# Nanobody mutations against a DUF2262 domain-containing protein

Target, a DUF2262 domain-containing protein from Bacillota: MTLEPYMAEVANNCYRLLEYIGDSQSDSRLEELIAEYLKPVVIKDLIGEFILNRAYSWFEGSIDFNGNKVSIMLDSNKNEKLPPKSFSYLKKFVEDIENRDYKIRKFIVKELWETAKDWIESEREADDLTEEYFYNSLYLGELSISEVGDMTLYYGDKEDIFAGHAIEINVRKNGEIDGATLVG

Starting nanobody, numbered sequentially: QVQLVETGGGLVQPGGSLRLSCTASGFDIGDHATNWVRQAPGKGLEWLSGINGIEGRTYYADSVKGRFTISRDNAKNTLYLQMNSLQPDDTAVYFCAKGRGFGFPIIRGPGGLAYWGQGTQVTVSS

Predicted starting complex, target first:
């Protein structure tokens, strides 16, 4: 299902609600409610702009880190008038991002170093592959944050060790890293 | 808002060629991984090909390697799939799709692709 048909369905539902009410006095009030519902909801901040995607109930945006754009998805709350708690967690993450990235990449190397060695079939010799080489190939590509502060991160590797697969990292609110798995 | 619109499907004879297009809006196709996926009648989704958003590396499923070529034109914000040597087994609805972020090609997996086009029908029949 594409977003285009979904947005058309939302518009149709709003139109059907107008038909259902059918009162000239309530027509203007309903039109105001519909216009407010369709208004873009944007979080504007120094770290970036994040736009609500009502179809998926999350805010979308990006930040720059280590020369790369990092895609950000923030779960929304039911109160669209206030920034979600997921945004507050994003701000804390960004304030400590270099330390968080360091710890996560170290964890990835610890968990996936043997897997990385098994996957390398390239012109590079086994003696050229080091943990430092693997560590330095990693980059943060995407971050998703829930309203309770749990995070899912996706790392890539610039050397294509994993043939286009991403590395999924789940981090609890308390900072505990649950694991690292190849996805894709 | 993110939109993906596929065009270029149709009826073609075995051995023929088609070029599918996927016009993107709401994001810059040069910055995001994008993918082609198909669904044959009565079958599940099959990932075919993808482009990595950061480095532009291309990846192919074994079933189409050598016959299909993925490419993109960043100036037109459009993804392409050139399909050659088509056979009846290639009959399917073809979708372009992307993950939530810069993302990575999704070789297969239900949770990795968040945005989909409506699909374009390709029918290979004599």
């Amino acid at each position: 299902m594409t977003l285009e048909p979904y947005m058309a369905e939302v518009a149709n539902n709003c139109y059907r609600l107008l038909e259902y009410i059918g009162d000239s006095q309530s027509d203007s009030r309903l039109e105001e409610l519909i216009a407010e519902y369709l208004k873009p909801v944007v979080i504007k901040d120094l770290i970036g702009e994040f736009i609500l995607n009502r179809a998926y109930s999350w805010f979308e945006g990006s930040i720059d880190f280590n020369g790369n754009k990092v895609s950000i998805m923030l779960d929304s709350n039911k109160n669209e008038k206030l920034p979600p708690k997921s945004f507050s967690y994003l701000k804390k993450f960004v304030e400590d991002i270099e330390n968080r990235d360091y710890k996560i990449r170290k964890f990835i190397v610890k968990e996936l170093w043997e897997t990385a060695k098994d996957w390398i079939e390239s012109e590079r010799e086994a003696d050229d592959l080091t943990e430092e080489y693997f560590y330095n190939s990693l980059y943060l590509g995407e971050l998703s944050i829930s309203e309770v502060g749990d995070m899912t991160l996706y790392y890539g590797d610039k050397e294509d060790i994993f043939a286009g697969h991403a590395i999924e990292i789940n981090v609890r609110k308390n900072g505990e890293i649950d694991g690292a798995t190849l996805v894709g | 808002q993110v939109q993906l619109v596929e065009t270029g499907g149709g009826l073609v004879q075995p051995g023929g060629s088609l070029r599918l297009s996927c016009t993107a809006s709401g994001f810059d196709i040069g910055d995001h991984a994008t993918n082609w996926v198909r669904q044959a009648p009565g079958k599940g989704l099959e990932w075919l090909s993808g482009i990595n958003g950061i480095e532009g590396r291309t990846y192919y499923a074994d079933s189409v390697k050598g016959r299909f070529t993925i490419s993109r034109d960043n100036a037109k914000n459009t993804l392409y799939l050139q399909m050659n040597s088509l056979q009846p087994d290639d009959t399917a609805v073809y979708f372009c799709a992307k993950g939530r972020g810069f993302g990575f090609p999704i070789i297969r997996g239900p949770g990795g692709l968040a945005y989909w086009g409506q699909g374009t029908q390709v029918t290979v029949s004599s």

All structures and binding changes here were computed rather than measured, with each mutant judged by how a structure prediction model rated its interface.

## CDR2 and CDR3 contacts

The first mutant combined R57W, R100I, F102Y and Y115V. On the target, Arg57 had touched Asp160, Arg100 had met Trp58 and formed a salt bridge with Glu142, Phe102 had contacted Lys69 and Ser71, and Tyr115 had hydrogen-bonded to Asn53 and Glu60. Predicted binding was reduced relative to the start. No reliable pose emerged, though isoleucine and valine could not have kept those polar side-chain interactions.

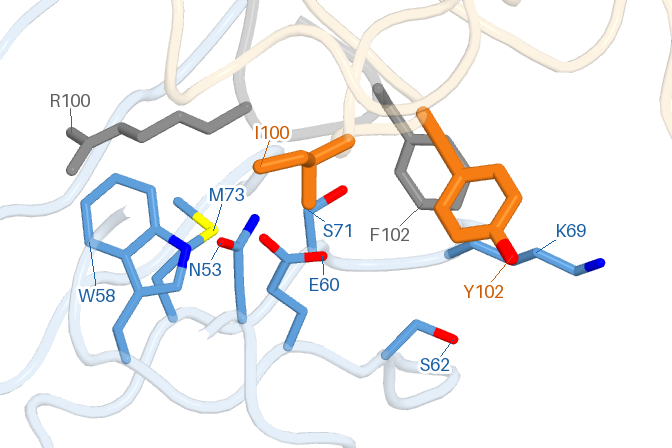
F102Y and R100I (old side chains gray, new orange) near target Trp58, Lys69 and Ser71 (blue). Here and below, any dashes link polar atoms that lie close in one sampled model; the text follows the consensus of the predictions, so the two can differ.

I54L, F102E and A114D changed residues that had contacted target Tyr139, Lys69 and Tyr56, respectively. This mutant ranked lower than the start and could not be placed with confidence. Extra negative charge may have suited this acidic site poorly.

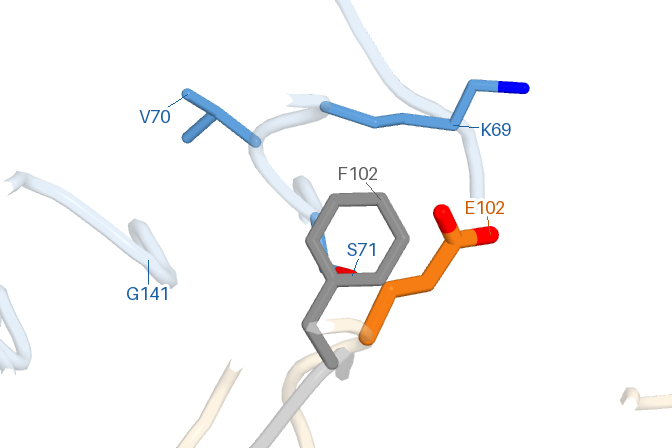
F102E beside target Lys69 and Ser71.

Next came F102Y, F104D, A114Y and Y115F. Binder Phe104 had rested against target Tyr139, Tyr154, Tyr155, Gly156 and Ala166. The set was predicted to be harmful. The pose was uncertain, but burying aspartate among aromatics is usually costly, and Phe115 lacked tyrosine's hydrogen-bonding hydroxyl.

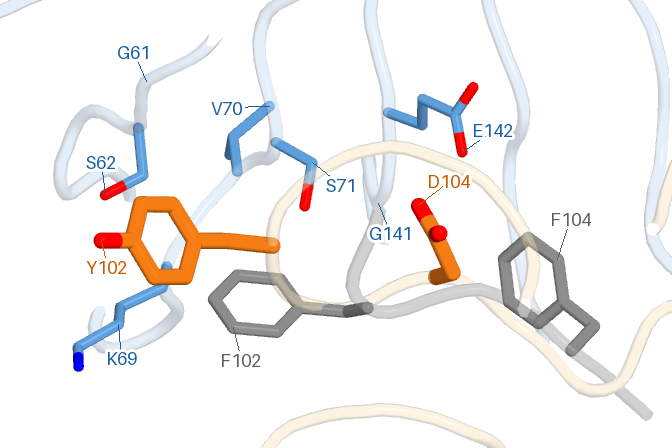
F102Y and F104D, overlaid on the earlier pose, near target Lys69, Ser71 and Glu142.

R57K, F102Y, I107W and A114G revisited earlier positions and added binder Ile107, which had only grazed target Ala163, His165 and Gly184. Together they were predicted to diminish binding. With no dependable pose, the cause stayed unclear, and the start remained the best design so far.

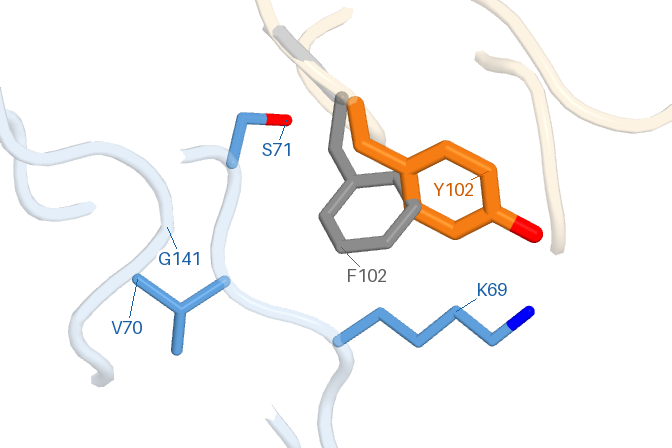
F102Y near target Lys69, Val70 and Ser71.

## CDR3 and the target's C-terminal region

I106L, I107W and G112Y altered a loosely engaged stretch: both isoleucines had brushed target Gly184, while Gly112 had no lasting contact. Predicted binding improved, and all three were carried forward. In a shifted pose, Leu106 formed a backbone hydrogen bond with target Gly164, Trp107 lay against target Tyr154 and Val183, and Tyr112 made only glancing contact. The broad indole plausibly covered this hydrophobic patch better, although I107W had also appeared in the preceding, lower-ranked mutant.

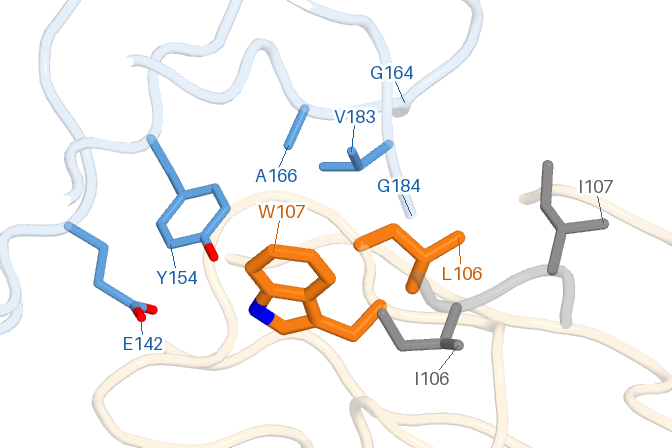
I107W and I106L near target Tyr154, Gly164 and Val183, with the old binder overlaid on the new pose.

E55G, L106I, Y112A and A114G followed. Binder Glu55 had no stable partner, whereas Leu106 had bonded to target Gly164, Tyr112 had skimmed target Val183, and Ala114 had leaned on target Tyr56. The mutant ranked far lower than the best design so far. No pose was trustworthy, though the new glycines might have made the loops too flexible.

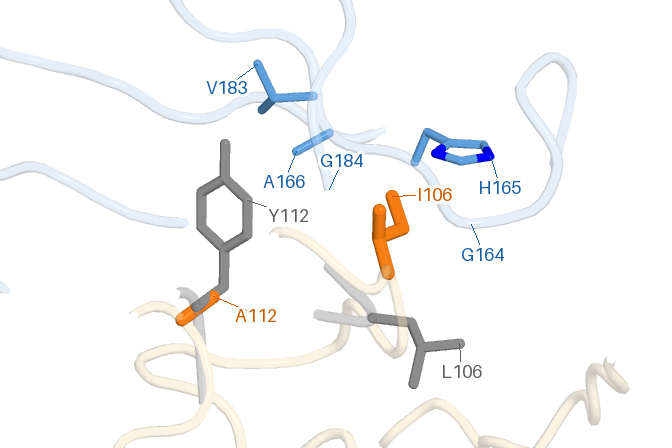
L106I and Y112A, overlaid on the earlier pose, near target Gly164, Val183 and Gly184.

R100Y, P105N and Y115L replaced the arginine paired with target Glu142, the proline against target His165 and Ala166, and the tyrosine bonded to target Asn53 and Glu60. This was predicted to be severely damaging. The binder could not be positioned reliably, and lost polar contacts or lost proline rigidity could each have contributed.

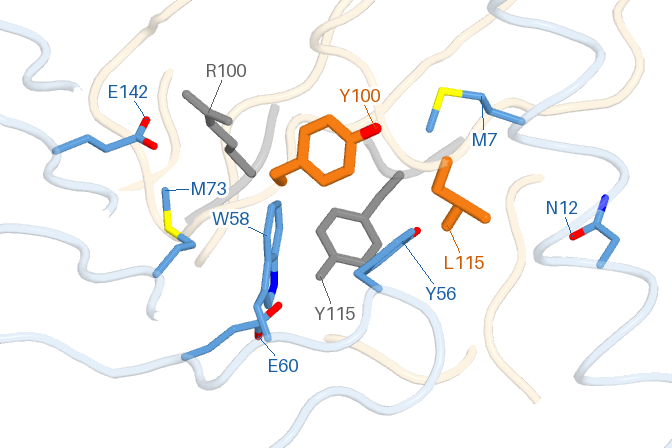
R100Y and Y115L among target Tyr56, Trp58, Glu60 and Glu142.

Another mutant carried P105F, L106I, G109D and Y112K. Binder Pro105 had sat on target His165 and Ala166, Leu106 had bonded to target Gly164, and Gly109 and Tyr112 had grazed target Gly184. Predicted to boost binding, it became the best design so far. Phe105 spread across target Tyr139, Gly141, Tyr154, Tyr155, Gly156 and Ala166, partly taking over from binder Phe104. The other new residues made little or no contact, so aromatic packing was a plausible explanation, though it was not tested alone.

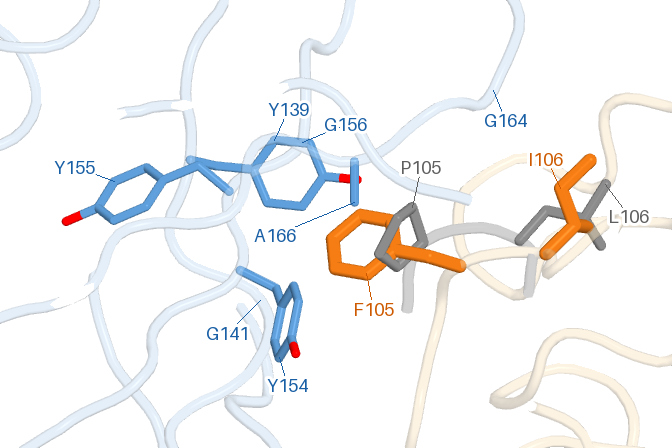
P105F and L106I near target Tyr139, Tyr154, Gly164 and Ala166.

W107G alone removed the indole lying on target Tyr154, Val183 and Gly184. Predicted binding was reduced. Glycine kept no stable contact, suggesting that the tryptophan's packing mattered.

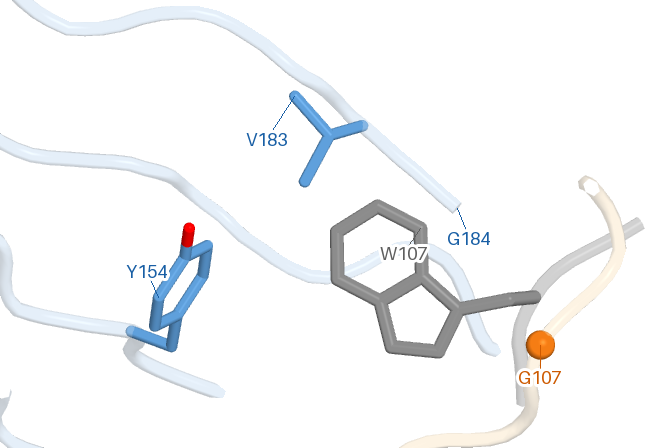
W107G beside target Tyr154, Val183 and Gly184.

## Around target Tyr56 and Tyr154

A114Y enlarged a residue that had touched target Tyr56 and made a backbone hydrogen bond to it. The mutation was predicted to be advantageous and was kept. Tyr114 preserved those contacts and also reached target Trp58, while binder Arg100 regained its salt bridge with target Glu142. The added ring probably filled space beside the target's aromatic pair.

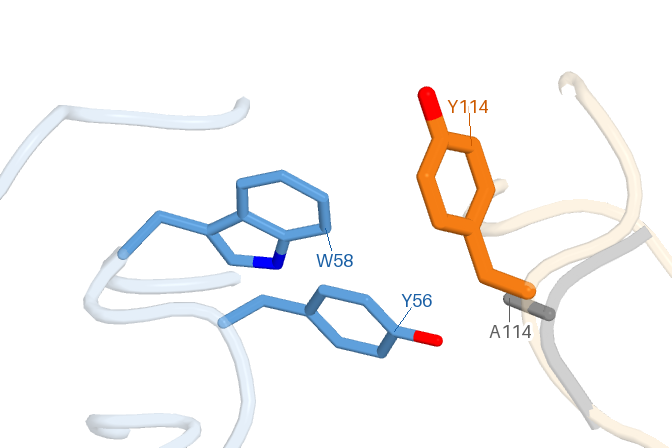
A114Y beside target Tyr56 and Trp58.

T58G, F105L, K112A and Y114G were then made together. Binder Thr58 had no regular partner, Phe105 had covered the target's Tyr154 patch, Lys112 by now hydrogen-bonded to that tyrosine, and Tyr114 had met target Tyr56 and Trp58. The mutant ranked lower. In its altered pose, Leu105 reached only target Tyr154 and Ala166, Gly114 kept just the backbone bond, and binder Arg100 lost its salt bridge, consistent with a sparser interface.

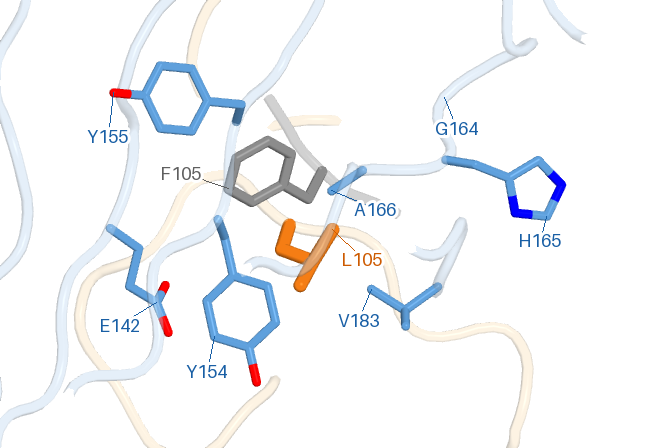
F105L near target Tyr154 and Ala166.

E55D, F105A and Y115D changed the unengaged Glu55, the ring on the target's Tyr154 patch, and the partner of target Asn53 and Glu60. They were predicted to be harmful. The binder moved, leaving Asp55 and Ala105 just brushing target Tyr139 and Ala166, respectively, while Asp115 bonded to target Tyr56 instead. Lost packing and rerouted hydrogen bonds may both have mattered.

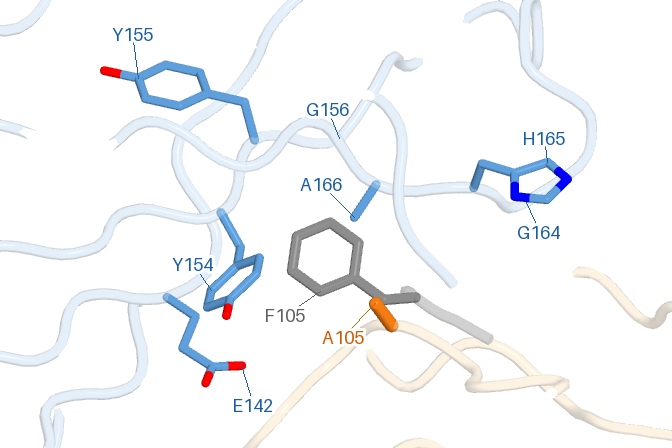
F105A near target Tyr154, Gly156 and Ala166.

F104L trimmed a ring that by then rested only on target Tyr139. Predicted binding was essentially unchanged, and Phe104 was retained. Leucine hardly reached that tyrosine, suggesting position 104 had become secondary once binder Phe105 occupied the neighboring patch.

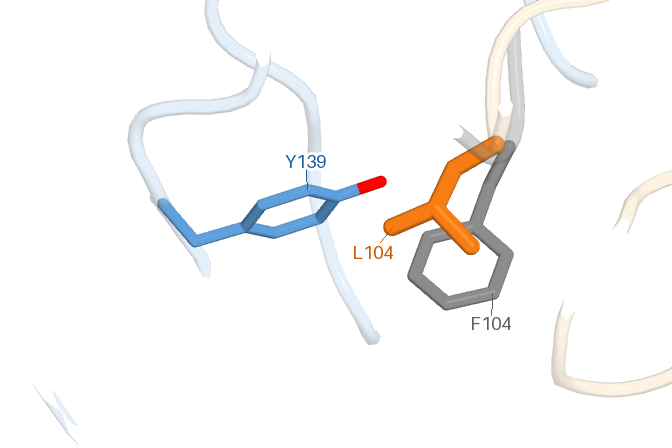
F104L beside target Tyr139.

## CDR3 across the target's strands

R100Y, F102D, F105Y and Y114W changed residues contacting target Glu142, Lys69, Tyr154 and Tyr56, respectively. The combination was predicted to diminish binding. In a rearranged pose, Tyr100 lay on target Glu60, Ser71 and Met73, Asp102 made only faint contacts, and Tyr105 hydrogen-bonded to target Glu142. Trp114 retained the aromatic packing without the backbone bond. The new contacts apparently did not make up for those lost, including the salt bridge.

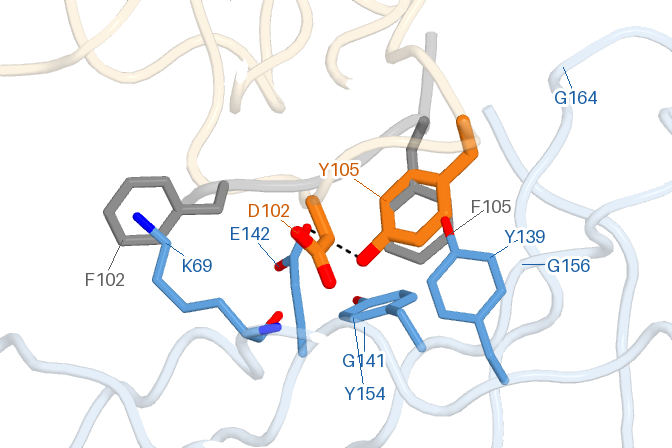
F105Y and F102D near target Lys69, Glu142 and Tyr154.

G53N, F105P and Y114A altered a glycine without lasting contacts and reverted the rings on target Tyr154 and Trp58 to their starting residues. The set was predicted to be tolerated, ranking about level, and was not adopted. Asn53 found no partner, Pro105 touched target Ala166, and Ala114 kept its backbone bond. The pose shifted and binder Phe104 returned to target Tyr154, perhaps compensating, although the contacts did not fully explain the tie.

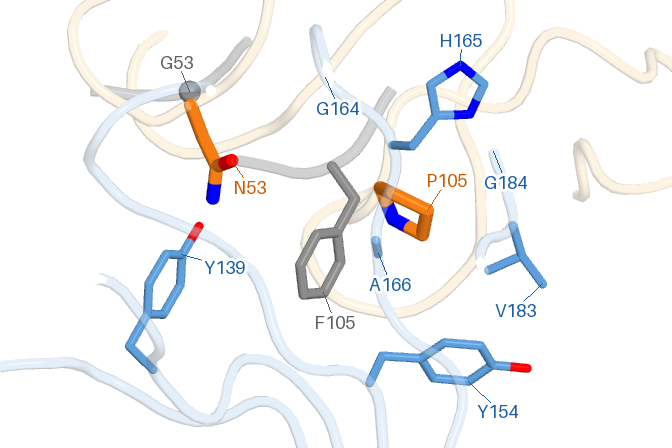
F105P and G53N, with target Tyr139, Tyr154 and Ala166.

R100P and W107F were combined with the same F105P and Y114A reversions. Binder Arg100 had engaged target Trp58, Met73 and Glu142, and Trp107 had covered target Tyr154, Ala166, Val183 and Gly184. Predicted binding was greatly reduced. The binder shifted, Pro100 offered no salt bridge, and Phe107 held only target Tyr154, probably weakening separate anchors at once.

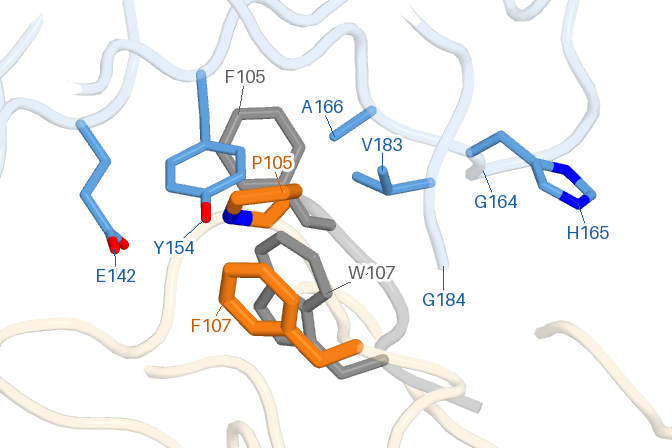
F105P and W107F near target Tyr154, Ala166 and Val183.

R100P, F105P and Y114A replaced the same partners of target Glu142, Tyr154 and Trp58 but left binder Trp107 intact. This mutant ranked lower than the best design so far, though less drastically. The pose moved, and Pro100 touched only target Trp58. The milder drop favored tryptophan over phenylalanine at 107. Comparison with the tolerated reversions pointed to R100P as the likely cost, although that mutant also carried G53N.

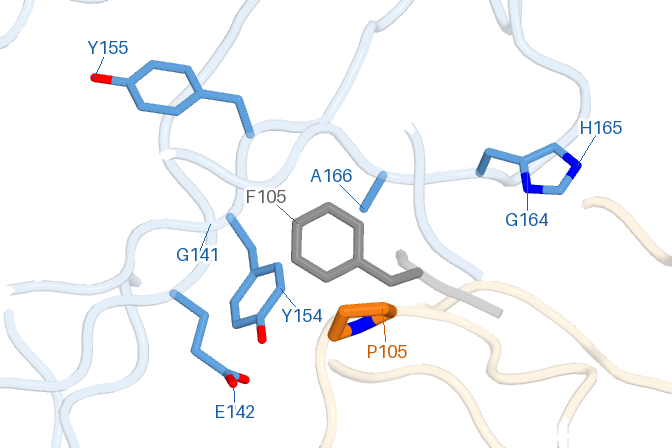
F105P near target Glu142, Tyr154 and Ala166.

## The whole interface

The best design overall was the A114Y mutant, which ranked far higher than the start and had a moderately confident predicted interface. It carried P105F, I107W, G109D, G112K and A114Y, with position 106 back at isoleucine.

Its sequence: QVQLVETGGGLVQPGGSLRLSCTASGFDIGDHATNWVRQAPGKGLEWLSGINGIEGRTYYADSVKGRFTISRDNAKNTLYLQMNSLQPDDTAVYFCAKGRGFGFFIWRDPGKLYYWGQGTQVTVSS

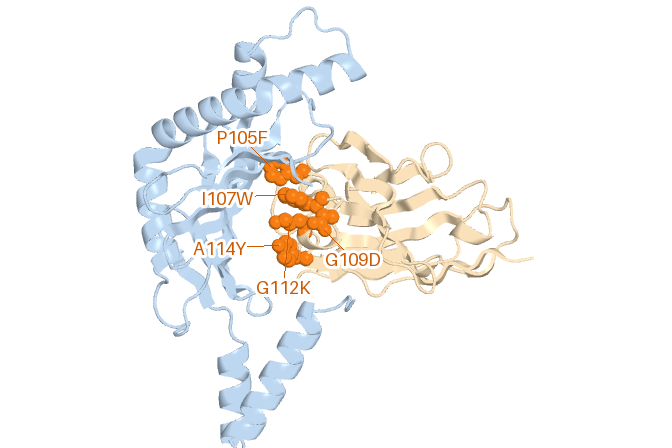
The final complex, with the target pale blue, the binder pale orange and side chains differing from the start as orange spheres.

The predictions favored an interface carried by CDR3, with large aromatics on the target's hydrophobic patches. Single mutations supported Trp107 against target Tyr154 and Val183, and Tyr114 against target Tyr56 and Trp58. Phenylalanine at 105 suited the surface around target Tyr154 and Ala166, although one repositioned mutant did without both it and Tyr114. Position 104 accepted leucine with Phe105 present.

Combined mutations, which are weaker evidence, favored keeping the positive Arg100 opposite target Glu142, Phe102 against target Lys69, and Tyr115 bonded to target Asn53 and Glu60. In CDR2, Arg57 and the untested Tyr59 held target Asp160. The predictions argued against shrinking Trp107, replacing Arg100, or putting acidic side chains at binder positions 102, 104, 114 and 115.